Side-chain swaps in a minibinder for a NAC domain protein

The target is a NAC domain-containing protein from Fagaceae, the beech and oak family, and the sequence used here may be just one domain of it. The site combines a helical stretch with surrounding loops, mixing hydrophobic and polar side chains.

Target sequence: MSTQQQDSSSDQCRCRKLHMELPLGLKFRPNDQEIVLYYLLNKVQGNPILEDSMNVIVDCDVFGDPSAWMKIFQETHMDRLYFYTKLKKKNKHIERSTHSATWRSQKDQELYDDSKTIHYGSKRSFSFVAKNGFNGTGRWTMNEYRLDGEFANTANHDNYVICCISKKENI

The binder has 76 residues and meets the site with its strands and loops.

Starting sequence: DDAEEARAILREEFGDIRILHMNPPGFYAEFDGTRYTFFILRIEDADGDIYAVVIIVVRDEDGELTIQLNKPVRIN

Computed backbone of the complex, before any changes:
């Protein structure tokens, strides 16, 4: 008998591991500096982290088919999840739209350390907008985290970012 | 104490460098009993090149210490 999990598609997320790796009642709520300087920087530089076996942040194409990341929210019943995502450049534009949906920019913020001396990253906020009759709507927001400022020269050949997607209640 | 550990690893890894700036620990996070203390530094090597570097001092519940050092990022 075997309990092998396999993602065979080139664009599919390995997202089903996330809820299986966290103990009941444990929540993962890193702050902005930890997201950028621990998780993203180490991902980009190929450094292992202590949490690798826990899959607290998984690869998922957040800017592709929305059903991929929405399914994880449905399966885990969580209201906030973190993903490694590669930015898709088209000419000089970053593509965050598909036939089914787009992420609409709301706010852009520079990230500084506590002393406000080192600019280490950036945080962009987006709202989810469904297109062409796509089902599975709800109110979704996303924060996109990038290395920037004094860490902007970090080699990032795959254009990785971290996206934090939150499910918001409709009233 | 964690700042002393961070300075010690810099001396071991890079030898003859000058610390131009070392931010105080900006935060720590507790994650499953493990504490993370971040140090963000600007350093200068013997050739005058300036780098940004992050050192993370990781302490588990038992007090065991792991130090993570990113590859320094050249600023100029």
């Amino acid at each position: 008998m075997s309990t092998q999990q396999q993602d065979s598609s080139s664009d599919q997320c390995r997202c089903r591991k996330l809820h299986m790796e966290l103990p009941l009642g444990l929540k993962f709520r890193p702050n902005d500096q930890e997201i950028v300087l621990y998780y993203l920087l180490n991902k980009v530089q190929g450094n292992p982290i202590l949490e690798d076996s826990m899959n607290v942040i998984v690869d998922c194409d957040v800017f592709g088919d929305p059903s991929a990341w929405m399914k994880i929210f449905q399966e885990t019943h969580m209201d906030r999840l973190y993903f490694y995502t590669k930015l898709k450049k088209k000419n000089k534009h970053i593509e965050r739209s598909t036939h089914s949906a787009t992420w609409r920019s709301q706010k852009d913020q520079e990230l500084y350390d506590d002393s406000k001396t080192i600019h280490y990253g950036s945080k962009r906020s987006f709202s989810f907008v469904a297109k062409n009759g796509f089902n599975g709507t709800g109110r979704w927001t996303m924060n996109e985290y990038r290395l920037d400022g004094e860490f902007a020269n970090t080699a990032n050949h795959d254009n990785y970012v971290i996206c934090c997607i939150s499910k918001k209640e409709n009233i | 104490d964690d700042a002393e550990e961070a300075r010690a690893i810099l001396r071991e890894e890079f030898g003859d460098i000058r610390i131009l700036h070392m931010n105080p620990p900006g935060f720590y996070a507790e994650f499953d009993g493990t504490r993370y203390t971040f140090f963000i530094l600007r350093i200068e090597d013997a050739d005058g090149d300036i780098y940004a570097v992050v050192i993370i001092v990781v302490r588990d519940e038992d007090g065991e210490l792991t130090i993570q050092l990113n590859k320094p990022v050249r600023i100029n």

Every structure and binding effect described here is computed, not measured. Each trial makes one or more swaps in the parent sequence, meaning the best binder so far, and is judged against it. Swaps carry forward only when a variant becomes the new parent sequence.

Q: What does H21Y do? The binder's His21, on the first strand, rests against target Thr117.

A: The swap is predicted to be beneficial and joins the parent sequence. Tyr21 keeps that contact, reaches target Ile118, and hydrogen bonds to target Asp113 and Ser115. Its longer, hydroxyl-tipped side chain probably suits a loop offering both a packing surface and polar partners.

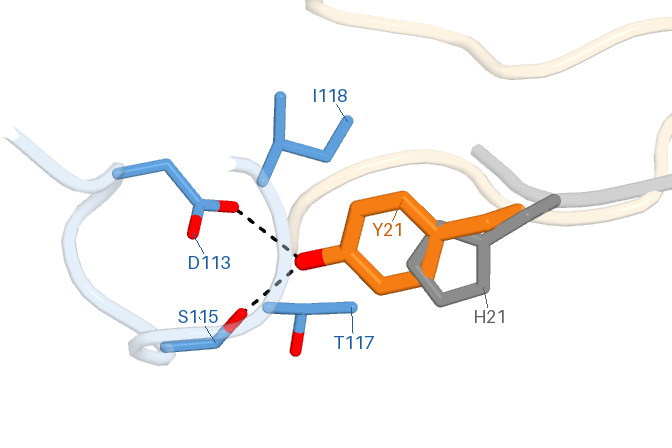
H21Y, with the old side chain gray, the new one orange, and target Asp113, Ser115, Thr117 and Ile118 blue. Each close-up shows one of several predicted models, with close polar atoms joined by dashes; the text follows the consensus of the predictions, so the two can differ.

Q: What about Y21Q+K71R? Binder Tyr21 holds that target loop, while binder Lys71 hydrogen bonds through its backbone to target Gln45.

A: The pair is predicted to be strongly deleterious, and no reliable binding arrangement emerges. Losing the aromatic ring is a plausible cause, though the swaps are not separated.

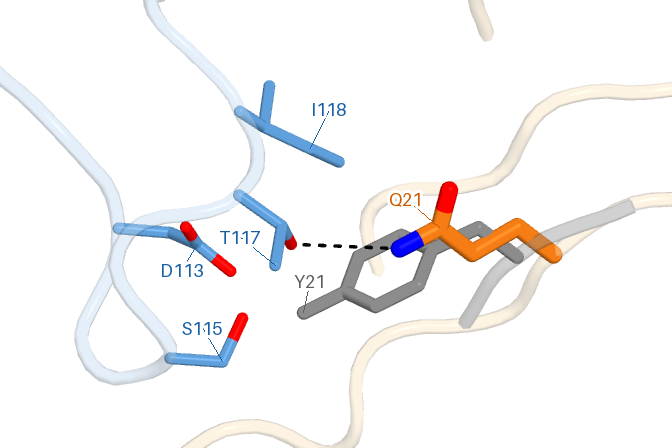
Y21Q beside target Asp113, Ser115, Thr117 and Ile118.

Q: How does G26T+D32E+N70S fare? Binder Gly26 and Asp32 make no lasting contact, but Asn70, on the fifth strand, touches target Leu41 and hydrogen bonds to target Asn42 and Gln45.

A: It is computed to be highly unfavorable, leaving the binder's position uncertain. Lost Asn70 bonds could explain this, as could strain from replacing a flexible glycine.

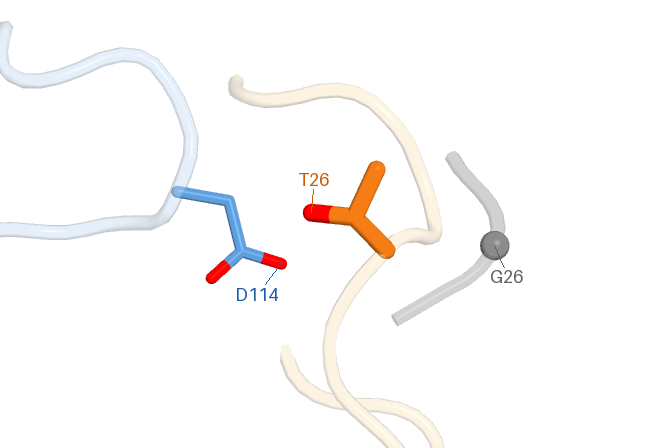
G26T, overlaid on the earlier design's pose, near target Asp114.

Q: What follows from D32I+I56F+V73M? Binder Asp32 has no steady partner, Ile56 on the fourth strand meets target Tyr38, and loop residue Val73 meets target Phe151, Asn153 and Thr154.

A: The combination is predicted to be damaging. Ile32 reaches target Met54, Phe56 adds target Leu37, and Met73 keeps valine's partners. However, binder Arg74 loses its backbone hydrogen bond to target Asn153, and binder Ala29 leaves target Glu34. The added bulk may shift the fit.

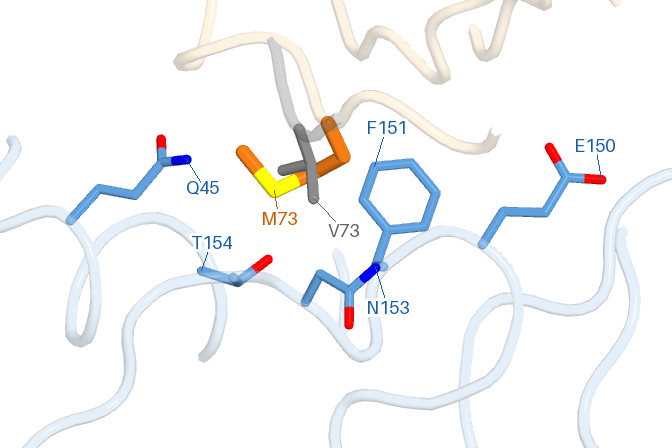
V73M among target Gln45, Glu150, Phe151, Asn153 and Thr154.

Q: What does N70S do alone, replacing the binder amide that bonds to target Asn42 and Gln45?

A: This swap is predicted to be severely damaging, with no dependable placement of the binder. Serine is probably too short to bridge both partners. This change could by itself account for the earlier G26T+D32E+N70S result.

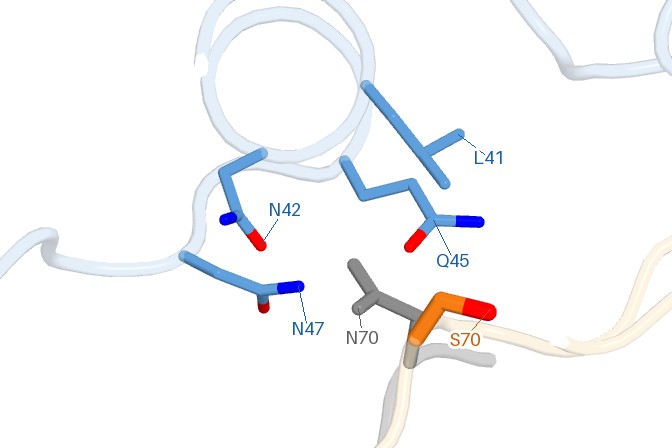
N70S, overlaid on the earlier pose, with target Leu41, Asn42, Gln45 and Asn47.

Q: And K71N, at the binder loop position whose backbone bonds to target Gln45?

A: It is computed to be unfavorable. Asn71 retains the bond and also packs against Gln45, while binder Ile40 loses touch with target Gln33. These small changes do not clearly explain the result.

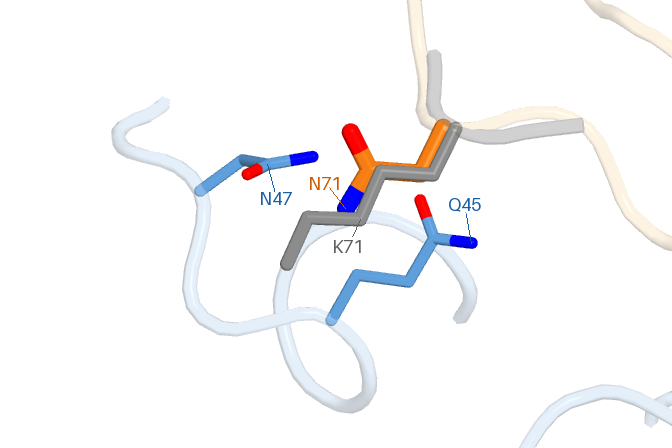
K71N beside target Gln45 and Asn47.

Q: What happens with F27M+A52D+K71E? Binder Phe27 touches target Gln33, Ala52 sits against target Glu150 and Phe151, and Lys71 makes its backbone bond.

A: Together they are predicted to be strongly deleterious, and the complex is poorly defined. Asp52 would put a negative charge beside Glu150 and a hydrophobic ring, a likely but unisolated cause.

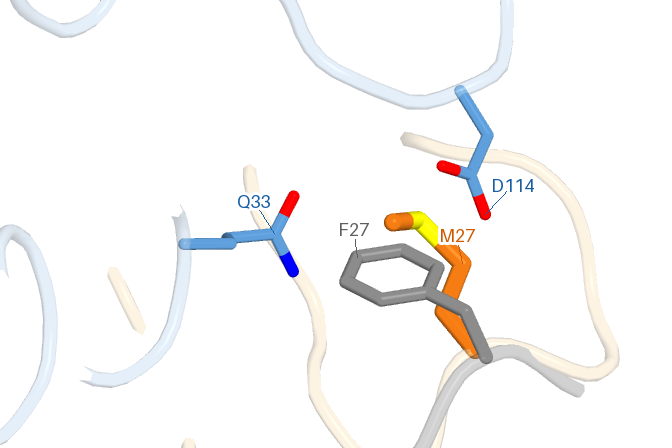
F27M, overlaid on the earlier pose, with target Gln33 and Asp114.

Q: How about Q68W+N70T on the fifth strand? Binder Gln68 only grazes target Tyr38, while Asn70 bonds to the target helix.

A: The pair is computed to be highly unfavorable and yields no trustworthy pose. Threonine, like serine, lacks asparagine's amide, and tryptophan may add crowding.

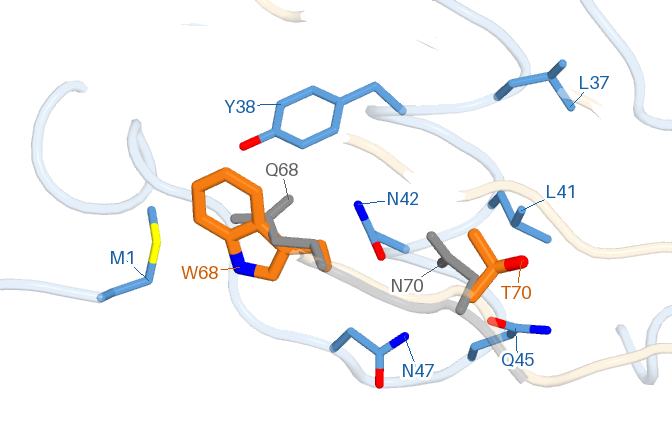
Q68W+N70T, overlaid on the earlier pose, with target Met1, Leu37, Tyr38, Leu41, Asn42, Gln45 and Asn47.

Q: What does Y36L+R42Y do to the third strand? Binder Tyr36 lies against target Tyr38 and Leu50 and hydrogen bonds to target Glu51. Binder Arg42 forms a salt bridge with target Glu150.

A: The change is predicted to be severely damaging, and its contacts cannot be assigned. Leucine cannot supply the hydroxyl, nor tyrosine the positive charge, so either loss may matter.

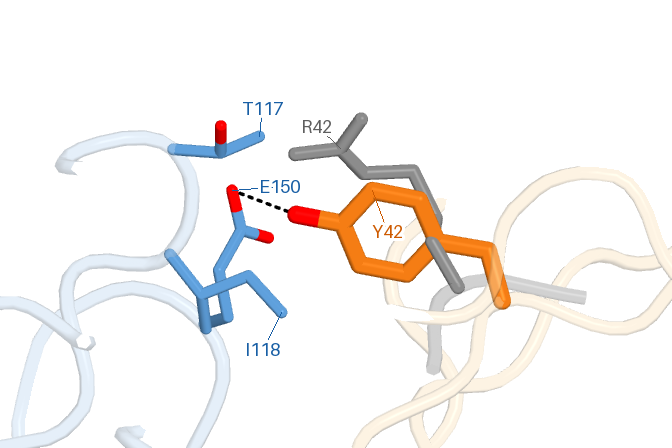
R42Y near target Thr117, Ile118 and Glu150.

Q: What comes of Y28R+F38L+V54W? Binder Tyr28 brushes target Glu34, Phe38 meets target Glu34 and Tyr38, and Val54 nestles among target Leu37, Leu41 and Phe151.

A: This trial is predicted to be strongly deleterious, with no convincing docking. Tryptophan may overfill valine's hydrophobic niche, though the other swaps could contribute.

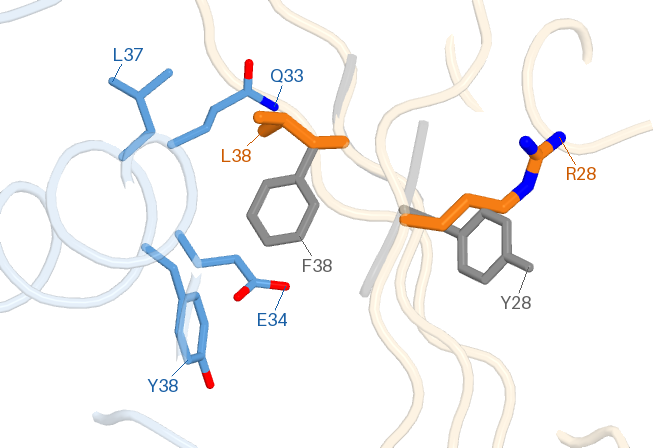
Y28R+F38L, overlaid on the earlier pose, with target Gln33, Glu34, Leu37 and Tyr38.

Q: What about Y21L? Binder Tyr21 bonds to target Asp113 and Ser115 and leans on target Thr117 and Ile118.

A: Leucine here is computed to be highly unfavorable, and the binding geometry becomes uncertain. Hydrophobic bulk alone seems insufficient without tyrosine's ring and hydroxyl.

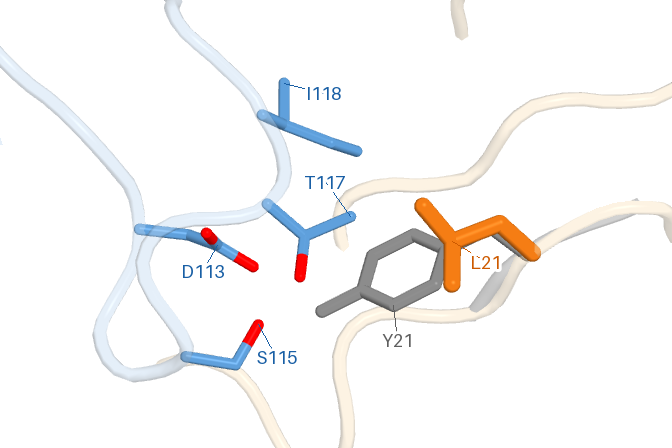
Y21L, overlaid on the earlier pose, with target Asp113, Ser115, Thr117 and Ile118.

Q: How does I40L+N70S fare? Binder Ile40, on the third strand, contacts target Gln33, Leu37, Ile118 and Phe151, and Asn70 holds the target helix.

A: It is predicted to be severely damaging, without a credible pose. Since N70S does the same alone, this says little about Leu40.

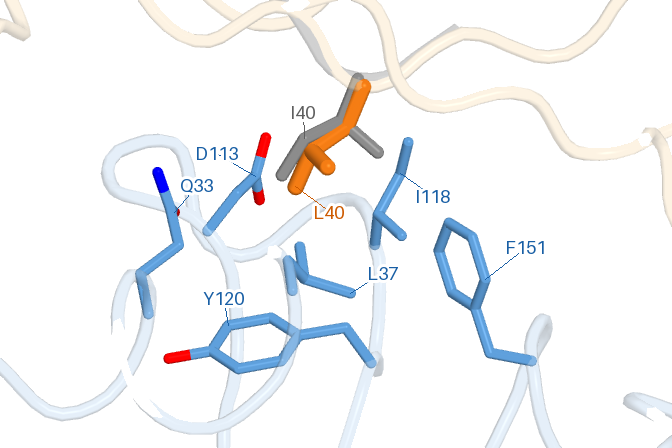
I40L, overlaid on the earlier pose, with target Gln33, Leu37, Asp113, Ile118, Tyr120 and Phe151.

Q: What happens with F38L+V58I? Binder Phe38 lies against target Glu34 and Tyr38, while Val58, on the fourth strand, has no regular partner.

A: The pair is predicted to be advantageous and enters the parent sequence. Leu38 packs against target Leu37 instead, and Ile58 just reaches target Leu50. Aliphatic packing may fit better here, though neither swap is isolated. F38L now looks less likely to explain the Y28R+F38L+V54W result.

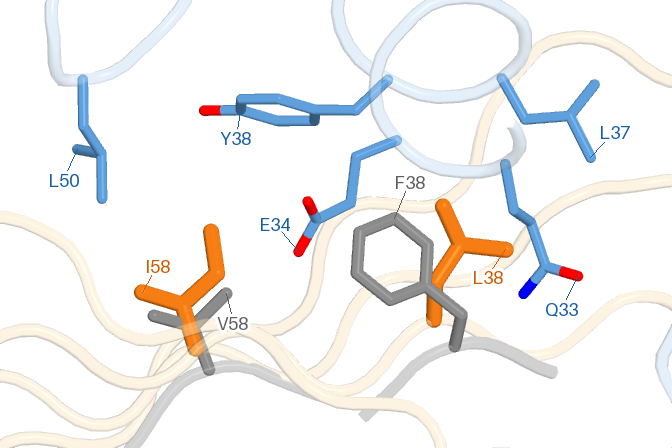
F38L+V58I with target Gln33, Glu34, Leu37, Tyr38 and Leu50.

Q: What does F31N+D32V+V73L do in the binder's loops? Phe31 contacts target Leu22, Phe28, Glu51, Met54 and Val56, Asp32 touches target Leu26, and Val73 meets target Phe151, Asn153 and Thr154.

A: The set is predicted to be deleterious. Asn31 touches target Phe28 and Pro30 and hydrogen bonds to target Glu34 and the Arg29 backbone. Val32 takes over target Leu22, Glu51 and Met54, while Leu73 loses Asn153. The new contacts may not repay removing a ring from a largely hydrophobic patch.

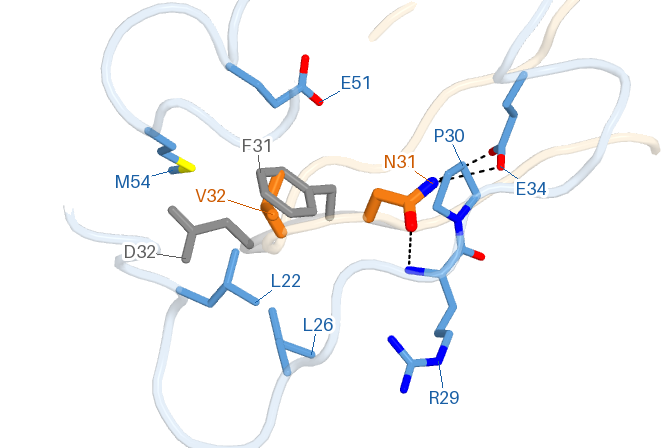
F31N+D32V with target Leu22, Leu26, Arg29, Pro30, Glu34, Glu51 and Met54.

Q: And F27E+I58K+Q68R? In the current parent sequence, Phe27 touches target Asp114, Ile58 skims target Leu50, and Gln68 hydrogen bonds to target Asn42.

A: This variant is computed to be favorable and becomes the parent sequence. Glu27 makes no steady contact. Lys58 forms a salt bridge with target Asp52 and bonds to the Leu50 backbone, while Arg68 keeps Asn42 and adds a bond to the target's Pro48 backbone. Both also pack against Leu50, suggesting that long, positive side chains suit this loop, though the credit cannot be divided.

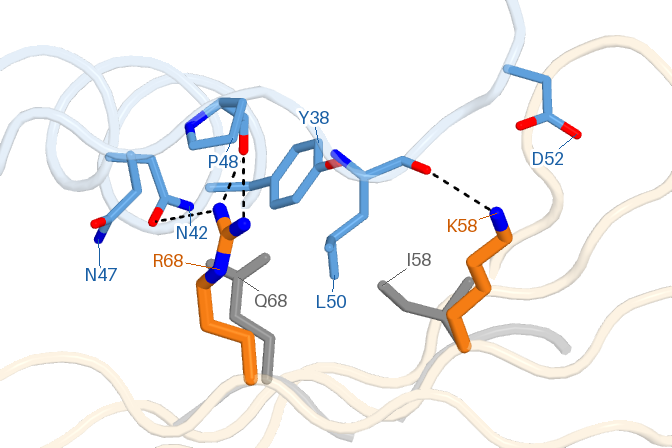
I58K+Q68R with target Tyr38, Asn42, Asn47, Pro48, Leu50 and Asp52.

Q: What follows from K58I+N70S? Binder Lys58 engages target Leu50 and Asp52, and Asn70 bonds to target Asn42 and Gln45.

A: The pair is predicted to be damaging. Ile58 still touches Leu50 and Ser70 touches target Leu41, but their polar links vanish, as does binder Arg68's bond to Asn42. Those losses probably outweigh gains such as binder Lys71's added contact with Gln45. Unlike earlier Ser70 variants, this one keeps a defined pose, perhaps supported by the intervening swaps.

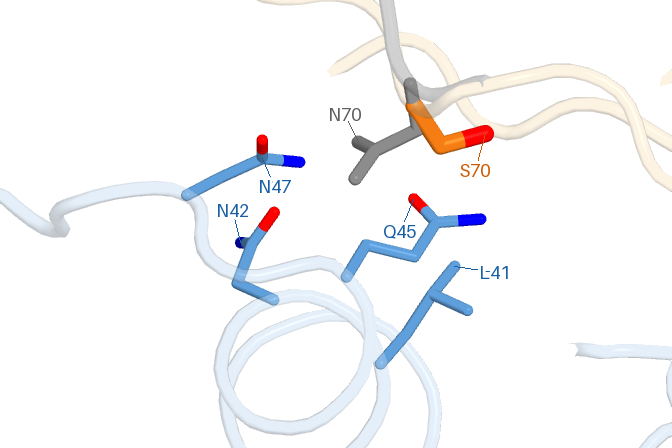
N70S beside target Leu41, Asn42, Gln45 and Asn47.

Q: How about N23S+A52V? Binder loop residue Asn23 lightly touches target Gln33 and Asp113, and Ala52, on the fourth strand, meets target Glu150 and Phe151.

A: The pair is predicted to be beneficial and is kept. Ser23 only grazes Asp113, and Val52 retains alanine's partners, possibly filling the space better. Elsewhere, binder Tyr28 and Tyr36 gain hydrogen bonds to target Gln33 and Glu34 respectively, while other contacts, including Lys58's bond to the target Leu50 backbone, disappear. No single cause stands out.

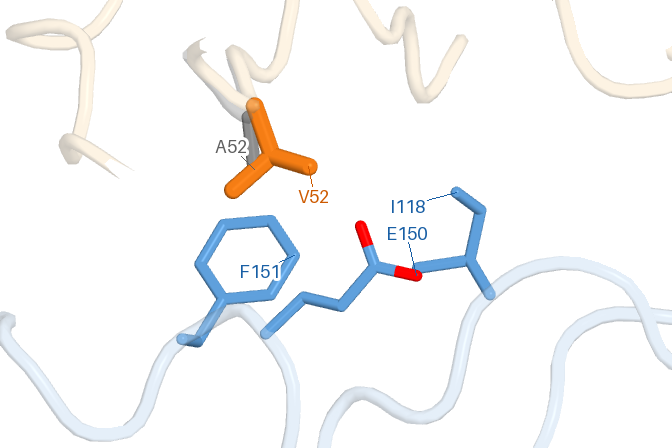
A52V beside target Ile118, Glu150 and Phe151.

That variant is the best overall. Relative to the start it carries H21Y+N23S+F27E+F38L+A52V+V58K+Q68R, a combination computed to be highly favorable, with a confidently predicted interface.

Final sequence: DDAEEARAILREEFGDIRILYMSPPGEYAEFDGTRYTLFILRIEDADGDIYVVVIIVKRDEDGELTIRLNKPVRIN

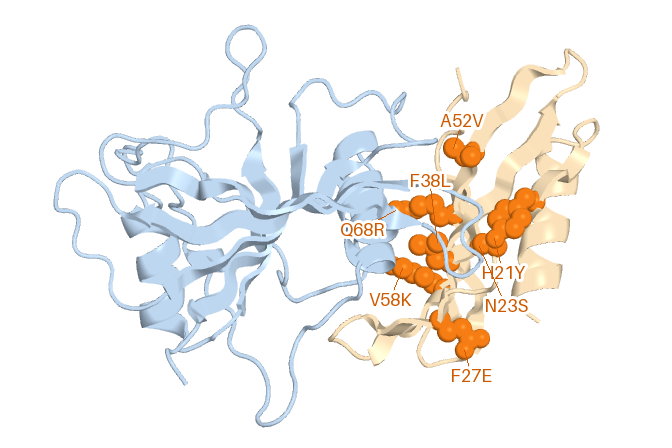
The final complex, with the target pale blue, the binder pale orange, and side chains that differ from the start as orange spheres.

The predictions favor a hydrophobic center of moderately sized side chains, with binder Leu38, Ile40, Val52, Val54 and Ile56 covering target Leu37, Tyr38, Leu41 and Phe151, flanked by binder Phe31 and Val73. Around it they favor polar groups with enough reach. The clearest cases, supported by single swaps, are binder Tyr21 facing target Asp113 and Ser115, and binder Asn70 facing target Asn42 and Gln45. Lysine also fares better than asparagine at binder position 71.

With less certainty, they favor long, positive side chains at binder positions 42, 58 and 68. In the final model these pair with target Glu150, Tyr38 and the Pro48 backbone, respectively. They argue against shortening Asn70 or removing the Tyr21 ring and, from combined swaps only, against large aromatics at binder positions 54 and 56, an acid at 52, or giving up Phe31, Tyr36 or Arg42.